# Fitting an antibody to an acidic surface of PhoB

How does an antibody grip a surface crowded with glutamates? This site on the bacterial phosphate regulon transcriptional regulatory protein PhoB mixes acidic side chains with an arginine and several hydrophobic residues, spread over helices and a loop. A binder has to cover the greasy parts while giving the charged groups partners to replace the water they lose.

Target sequence: MVYRGGKEILLNRHEFEILVYLASHPGWVRSKEQIYEAVWTEEVMDYENAVMWCISQLRKKLRNNPKRMPYIETVWGMGYKFNSGI

Starting antibody Fv: VH: EVQLLESGGGLVQPGGSLRLSCAASGFTFSNFEMSWVRQAPGKGLEWVSSITKLGNLTYYADSVKGRFTISRDNSKNTLYLQMNSLRAEDTAVYYCARQPRPGGSPEESQPVWGQGTTVTVSS VL: QAVLTQPASLSASPGASASLTCTLRSGINVGGYVIYWYQQKPGSPPQYLLRYLSDSKKQQGSGVPSRFSGSKDASANAGILLISGLQSEDEADYYCMIYYGDGWVFGGGTKLTVL

The predicted pose of the binder on its target:
């Protein structure tokens, strides 16, 4: 069960753990491999796709306002980071 | 040699409390998610709780939520389970388990279990 | 309905093979899950045997004989533990497990008797 701010957002365990991992150091860029090794406890068929899918779900669940900086940003060729917003 | 050694089991009355410990050795404890698994007499295995490598996130089976607290001290290589409001159905052997780590060495990619410590909740 | 279902018991003769099933609940597809298998003898902790996700992503536990193997039967939505060349020492309880939801889920276990 996940709580955050004034809105309950239902995240699965991997989505929640990715959010915590990225948000614990805002602005730090984490590769797909780093996220996988920090968050997954078991092997998966394709870890890059698993991470990408979870990031996609997080983006949808956290915010869909195109005029604001996304909470989770892709850094081209490097990975993902958490933006605190304003 | 990788070892997990549980302690702190014993006889306790219903409503009582007990704290289990699991001493880890032979590996870098802080690199692993840890779990407690229990087995009631004559019954199957039941996952109880898990804790992340740094101890910042914890997970519980519905049967123990609100009564049990998992914790770890990475400086002491020790996993804990605080059990409160104990009930007869909590009677079991409690195993400490090291979860496998993806991308680790062959040894690190295997689950490891301790010998167990017995908890008996009885009037 | 239980997440994982195992038959309570199974008997087989020495030298034969035993096929132990671990069936996932309807709505949970076996193909996406790593199936872990444990052996437990009376008075002892469970012993890790192996895990199976696919033929390319599987692991035999350290010291576990090659006559133990894992697979899946997609049509039955089940993980399979195959024990070939059964020996009397294989008489034990066998548990399957998957990571599901917030943690681990075990099957109810199968008692294998070698007659």
């Amino acid at each position: 069960m996940v709580y955050r701010g004034g809105k309950e957002i239902l995240l699965n365990r991997h989505e929640f753990e990715i959010l915590v991992y990225l948000a614990s150091h805002p602005g730090w860029v984490r590769s797909k491999e780093q996220i996988y090794e920090a968050v997954w406890t078991e092997e998966v068929m394709d870890y890059e796709n698993a991470v990408m899918w979870c990031i996609s779900q997080l983006r949808k669940k956290l915010r869909n306002n195109p005029k604001r900086m996304p909470y989770i940003e892709t850094v081209w060729g490097m990975g993902y980071k958490f933006n605190s917003g304003i | 040699e990788v070892q997990l050694l549980e302690s702190g089991g014993g006889l306790v009355q219903p409503g009582g409390s007990l704290r289990l410990s699991c001493a880890a050795s032979g590996f870098t404890f802080s690199n692993f998610e840890m779990s407690w698994v229990r087995q009631a007499p004559g019954k199957g295995l039941e996952w109880v709780s898990s804790i992340t490598k740094l101890g910042n996130l914890t997970y519980y089976a519905d049967s123990v939520k609100g009564r049990f607290t998992i914790s770890r001290d990475n400086s002491k290589n020790t996993l804990y389970l605080q059990m409160n409001s104990l009930r007869a159905e909590d009677t079991a052997v409690y195993y400490c388990a090291r979860q496998p780590r993806p991308g680790g060495s062959p040894e690190e990619s295997q689950p490891v279990w301790g010998q167990g410590t017995t908890v008996t909740v009885s009037s | 309905q239980a997440v994982l279902t195992q038959p309570a018991s199974l008997s087989a003769s020495p030298g034969a093979s035993a096929s132990l099933t671990c069936t996932l609940r309807s709505g949970i597809n076996v193909g996406g899950y790593v199936i872990y298998w444990y052996q437990q003898k009376p008075g002892s902790p469970p012993q890790y045997l192996l895990r199976y996700l696919s033929d390319s992503k599987k692991q035999q536990g350290s010291g576990v004989p090659s006559r133990f193997s894992g697979s899946k039967d997609a049509s039955a939505n089940a993980g399979i533990l195959l024990i070939s060349g059964l020996q009397s020492e294989d008489e034990a309880d066998y548990y399957c497990m998957i990571y599901y939801g917030d943690g681990w889920v075990f099957g109810g276990g199968t008692k294998l008797t070698v007659l």

Nothing here is measured in a lab; both the structures and the effects of mutations are computed. Each candidate adds one mutation to the current lead, initially the starting Fv, and is compared with that lead. Residues are numbered sequentially along each chain, not by an antibody convention.

## 1. Light-chain K57H

Light-chain K57, in CDR-L2, lies against target V44 and M45. What happens with histidine in its place?

Prediction: Binding is reduced. The candidate has no reliably modelled pose, so contacts cannot explain the loss, though lysine's reach and charge may suit this acidic loop.

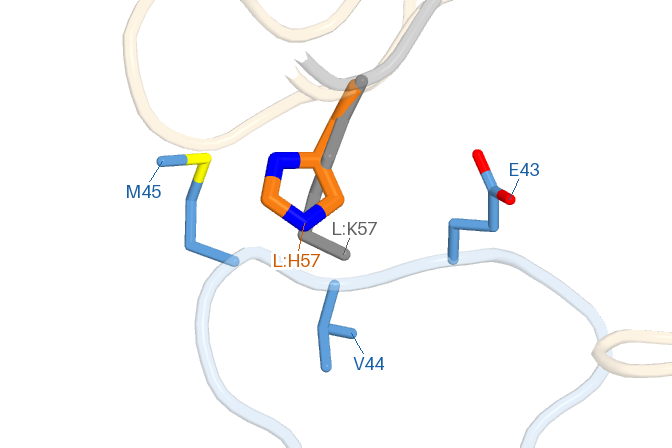
Light-chain K57H overlaid on the earlier pose near target E43, V44 and M45, with the old side chain gray, the new one orange and target residues blue. These views use one predicted model apiece and draw its polar contacts as dashes; the text follows the consensus of the predictions, so the two can differ.

## 2. Heavy-chain T52Y

Heavy-chain T52, in CDR-H2, only grazes target E17. How does a much larger tyrosine fare?

Prediction: The mutation is computed to be unfavorable. The antibody's placement becomes uncertain, leaving crowding by the ring as just one possible cause.

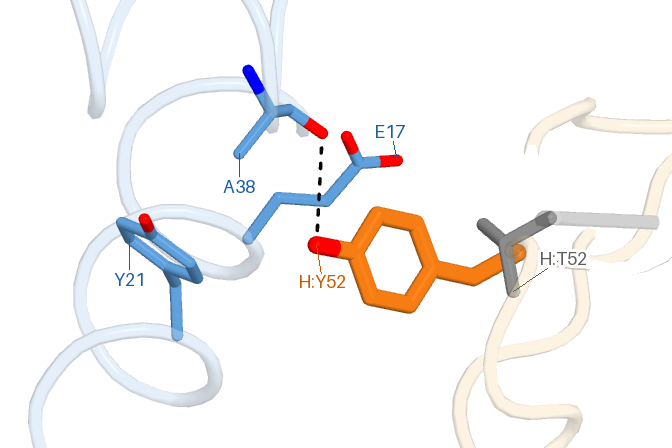
Heavy-chain T52Y with target E17, Y21 and A38.

## 3. Heavy-chain K53N

Next door, heavy-chain K53 donates a hydrogen bond to the backbone of target E37. Can asparagine do the same job?

Prediction: Affinity decreases sharply, and no dependable pose emerges. Asparagine is shorter and neutral, so it plausibly gives up both the reach to that backbone and the attraction to nearby acids.

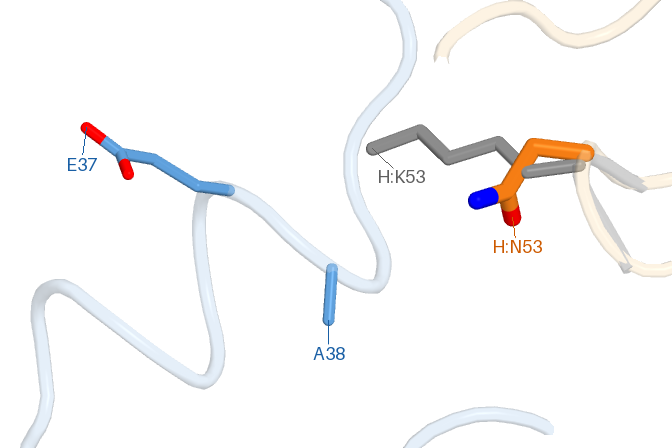
Heavy-chain K53N overlaid on the earlier pose, with target E37 and A38.

## 4. Heavy-chain L57Y

Heavy-chain L57, also in CDR-H2, rests on the helix bearing target F16 and E17. Does tyrosine suit this spot?

Prediction: Binding is reduced. The complex is too uncertain to interpret, although a longer, more polar side chain may fit the helix less well.

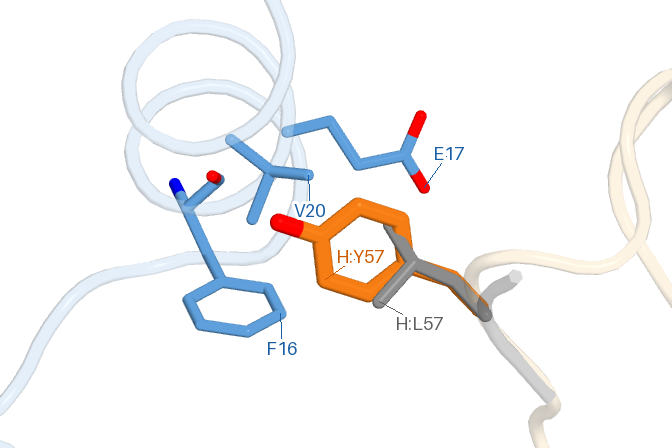
Heavy-chain L57Y overlaid on the earlier pose, with target F16, E17 and V20.

## 5. Light-chain G101N

Light-chain G101, in CDR-L3, makes glancing contact with target R13. What does adding an asparagine side chain do?

Prediction: Binding is essentially unchanged, and the current lead stays. The asparagine finds no stable partner. Heavy-chain K53 gains a hydrogen bond to the target A38 backbone, while heavy-chain Y59 loses its bond to target E17. Target R13 also loses packing from light-chain Y99 and its bond to the light-chain D102 backbone. These shifts have little apparent net effect.

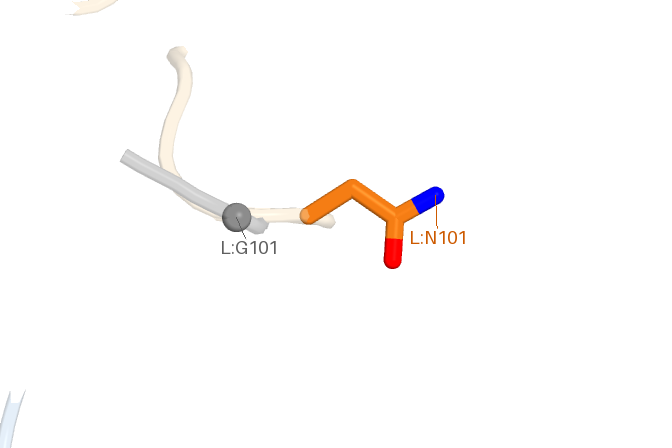
Light-chain G101N, with no target residue near enough to draw.

## 6. Heavy-chain P102Y

Heavy-chain P102, in CDR-H3, nestles against target Y36, W40 and T41. What if it becomes tyrosine?

Prediction: Affinity stays about level, and the mutation is not kept. Tyrosine lies along target T41, E42 and E43 and hydrogen bonds to the E43 backbone, apparently trading one set of contacts for another of similar worth.

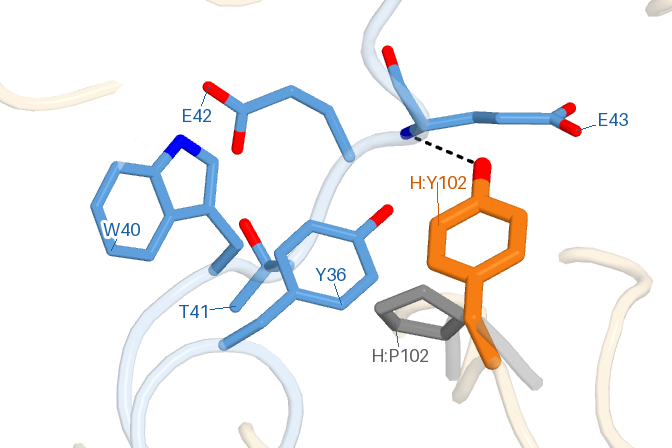
Heavy-chain P102Y with target Y36, W40, T41, E42 and E43.

## 7. Heavy-chain G103L

The adjacent heavy-chain G103 has no consistent contact with PhoB. Does leucine make a difference?

Prediction: Binding is improved, and this candidate becomes the current lead. Leucine settles against target E33, Y36 and E37, while heavy-chain L57 now reaches target V20. The gain probably comes from covering the aromatic ring and the nonpolar stems of the glutamates.

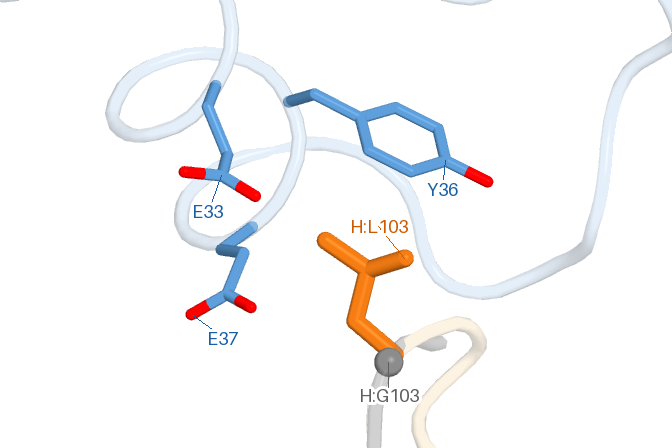
Heavy-chain G103L with target E33, Y36 and E37.

## 8. Heavy-chain Q99K

Heavy-chain Q99, in CDR-H3, just brushes target T41. How is a positively charged lysine received?

Prediction: The change is computed to be unfavorable. Lysine contacts and hydrogen bonds to target T41, but sits close to the positive target R13. Heavy-chain K53 loses its bond to the target E37 backbone, and CDR-H2 loses packing against target V20 and E17. Local repulsion likely outweighs the new bond, even on a mostly acidic site.

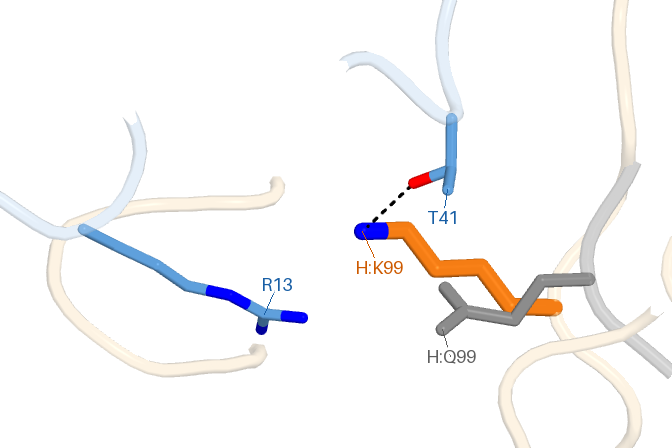
Heavy-chain Q99K with target R13 and T41.

## 9. Heavy-chain N56Y

Heavy-chain N56, in CDR-H2, is in marginal contact with target V20. What does tyrosine do here?

Prediction: Affinity decreases. The ring does lean on target V20, heavy-chain Q99 gains contact with target T41, and heavy-chain E33 is no longer close to the like-charged target E17. However, heavy-chain L57 and Y59 lose their packing against target V20 and E17, respectively. The new ring may displace better contacts than it supplies.

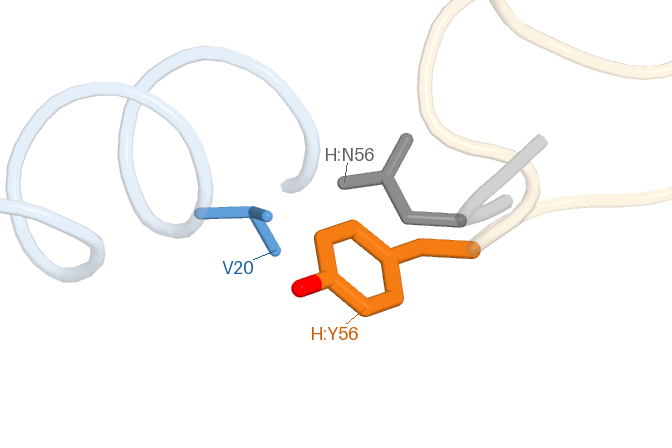
Heavy-chain N56Y with target V20.

## 10. Light-chain K57H

In the current lead, light-chain K57 runs along target E43, V44 and M45 and forms a salt bridge with E43. How does histidine behave in this background?

Prediction: Binding is again reduced. Histidine touches target E43 and M45 and hydrogen bonds to the M45 backbone, but the salt bridge and V44 contact disappear. Packing is also lost between light-chain S54 and target M45, and between heavy-chain Y59 and target E17. Both histidine candidates suggest that length and positive charge matter here.

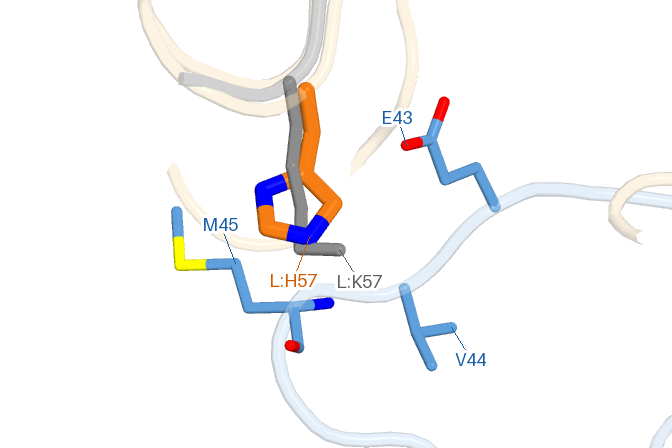
Light-chain K57H with target E43, V44 and M45.

## 11. Heavy-chain S109N

Heavy-chain S109, in CDR-H3, has no regular partner on the target. Does a swap to asparagine matter?

Prediction: Affinity increases, so the mutation joins heavy-chain G103L in the current lead. Asparagine only skims target E43, too little contact to explain the gain.

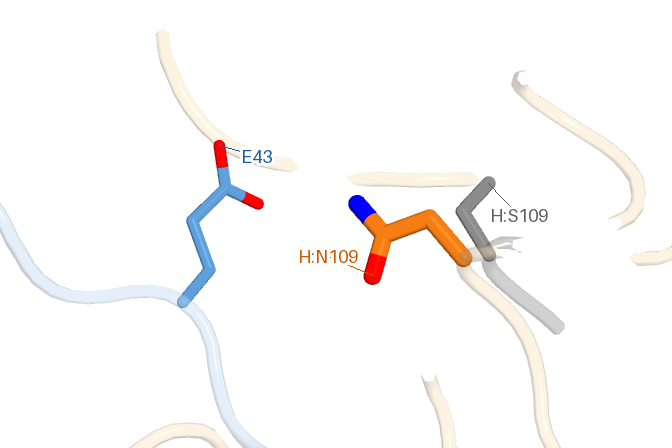
Heavy-chain S109N with target E43.

## 12. Heavy-chain L103Y

Heavy-chain L103 covers target E33, Y36 and E37. How does tyrosine compare?

Prediction: This candidate is computed to be unfavorable, so leucine stays. Tyrosine touches target E37 and bonds to its backbone, but leaves target E33 and Y36. Heavy-chain P102 also loses target Y36, and light-chain V34 shifts from target E43 to E42. Across glycine, leucine and tyrosine, fit seems to matter more than size.

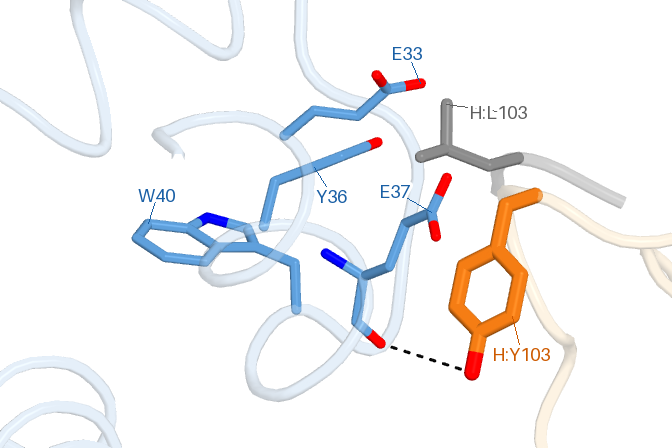
Heavy-chain L103Y with target E33, Y36, E37 and W40.

## 13. Heavy-chain E33Y

Heavy-chain E33, in CDR-H1, forms a salt bridge with target R13, touches target T41 and sits near the negative target E17. What follows from replacing it with tyrosine?

Prediction: The mutation is computed to be favorable and enters the current lead. Tyrosine fits against target E17, V39 and T41, hydrogen bonding to E17 and the backbones of target A38 and V39. These contacts, plus relief of charge repulsion, probably outweigh losing the salt bridge and the contact of light-chain V34 with target E43.

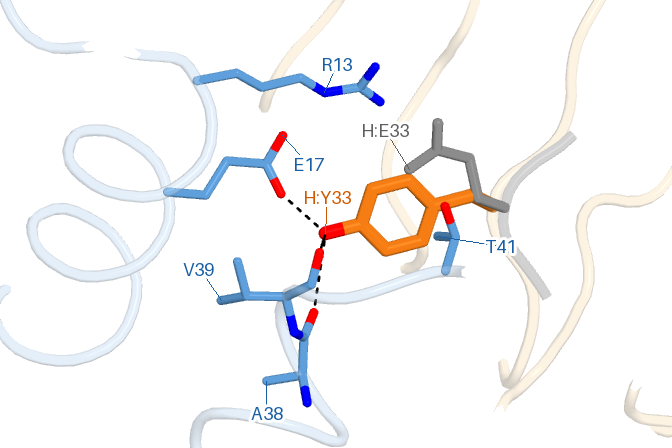
Heavy-chain E33Y with target R13, E17, A38, V39 and T41.

## 14. Heavy-chain S50T

Heavy-chain S50, in CDR-H2, scarcely reaches target R13. What is the effect of threonine's extra methyl group?

Prediction: Binding is about unchanged, and serine is retained. Threonine makes no lasting target contact, suggesting that neither residue contributes much directly.

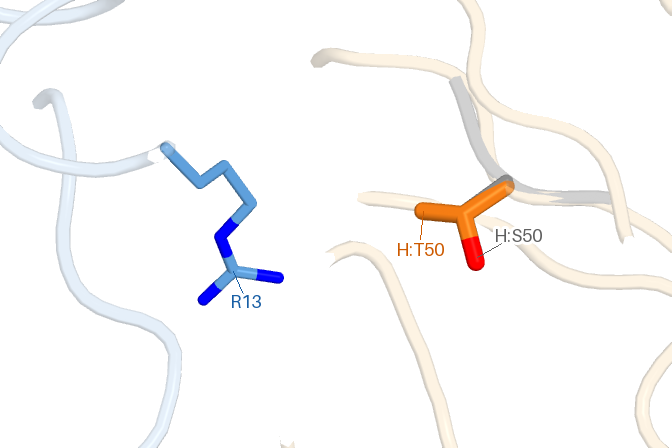
Heavy-chain S50T with target R13.

## 15. Light-chain L53R

Light-chain L53, in CDR-L2, sits against target V44 and M45, beside the loop's glutamates. Does arginine suit this setting?

Prediction: Affinity decreases steeply. No trustworthy pose is available, but placing a charge against two hydrophobic side chains is a plausible cause.

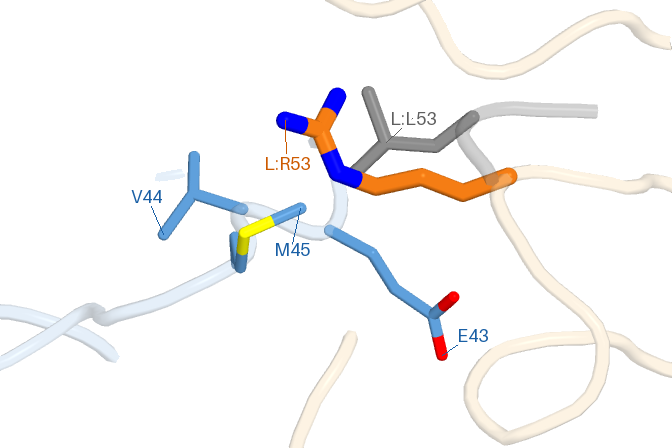
Light-chain L53R overlaid on the earlier pose, with target E43, V44 and M45.

## The best design

The best candidate carries heavy-chain G103L, S109N and E33Y. Its predicted binding is greatly improved over the start, with moderate confidence in the modelled interface.

Final sequence: VH: EVQLLESGGGLVQPGGSLRLSCAASGFTFSNFYMSWVRQAPGKGLEWVSSITKLGNLTYYADSVKGRFTISRDNSKNTLYLQMNSLRAEDTAVYYCARQPRPLGSPEENQPVWGQGTTVTVSS VL: QAVLTQPASLSASPGASASLTCTLRSGINVGGYVIYWYQQKPGSPPQYLLRYLSDSKKQQGSGVPSRFSGSKDASANAGILLISGLQSEDEADYYCMIYYGDGWVFGGGTKLTVL

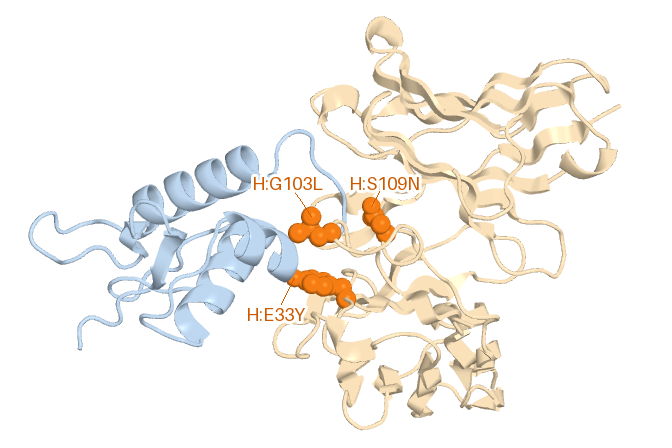
The final complex, with the target pale blue, the binder pale orange and side chains that differ from the start as orange spheres.

## What this target wants

On the heavy chain, the predictions favor tyrosines at 33 and 59 to hydrogen bond with target E17, and leucines at 57 and 103 to cover the helices. Long, positive heavy-chain K53 and R101 pair with target E37. Heavy-chain position 102 accepts proline or tyrosine, and asparagine is preferred to serine at 109 for unclear reasons.

On the light chain, the modelled grip on the target loop uses hydrophobic L53 and the long K57 against target V44 and M45, while light-chain R51 pairs with target E43.

The predictions argue against shortening either interface lysine, putting a charge at light-chain 53, or placing like charges beside target R13 or E17. They also disfavor tyrosine at heavy-chain 52, 56, 57 and 103, so extra bulk appears useful only where its shape and chemistry match the local surface.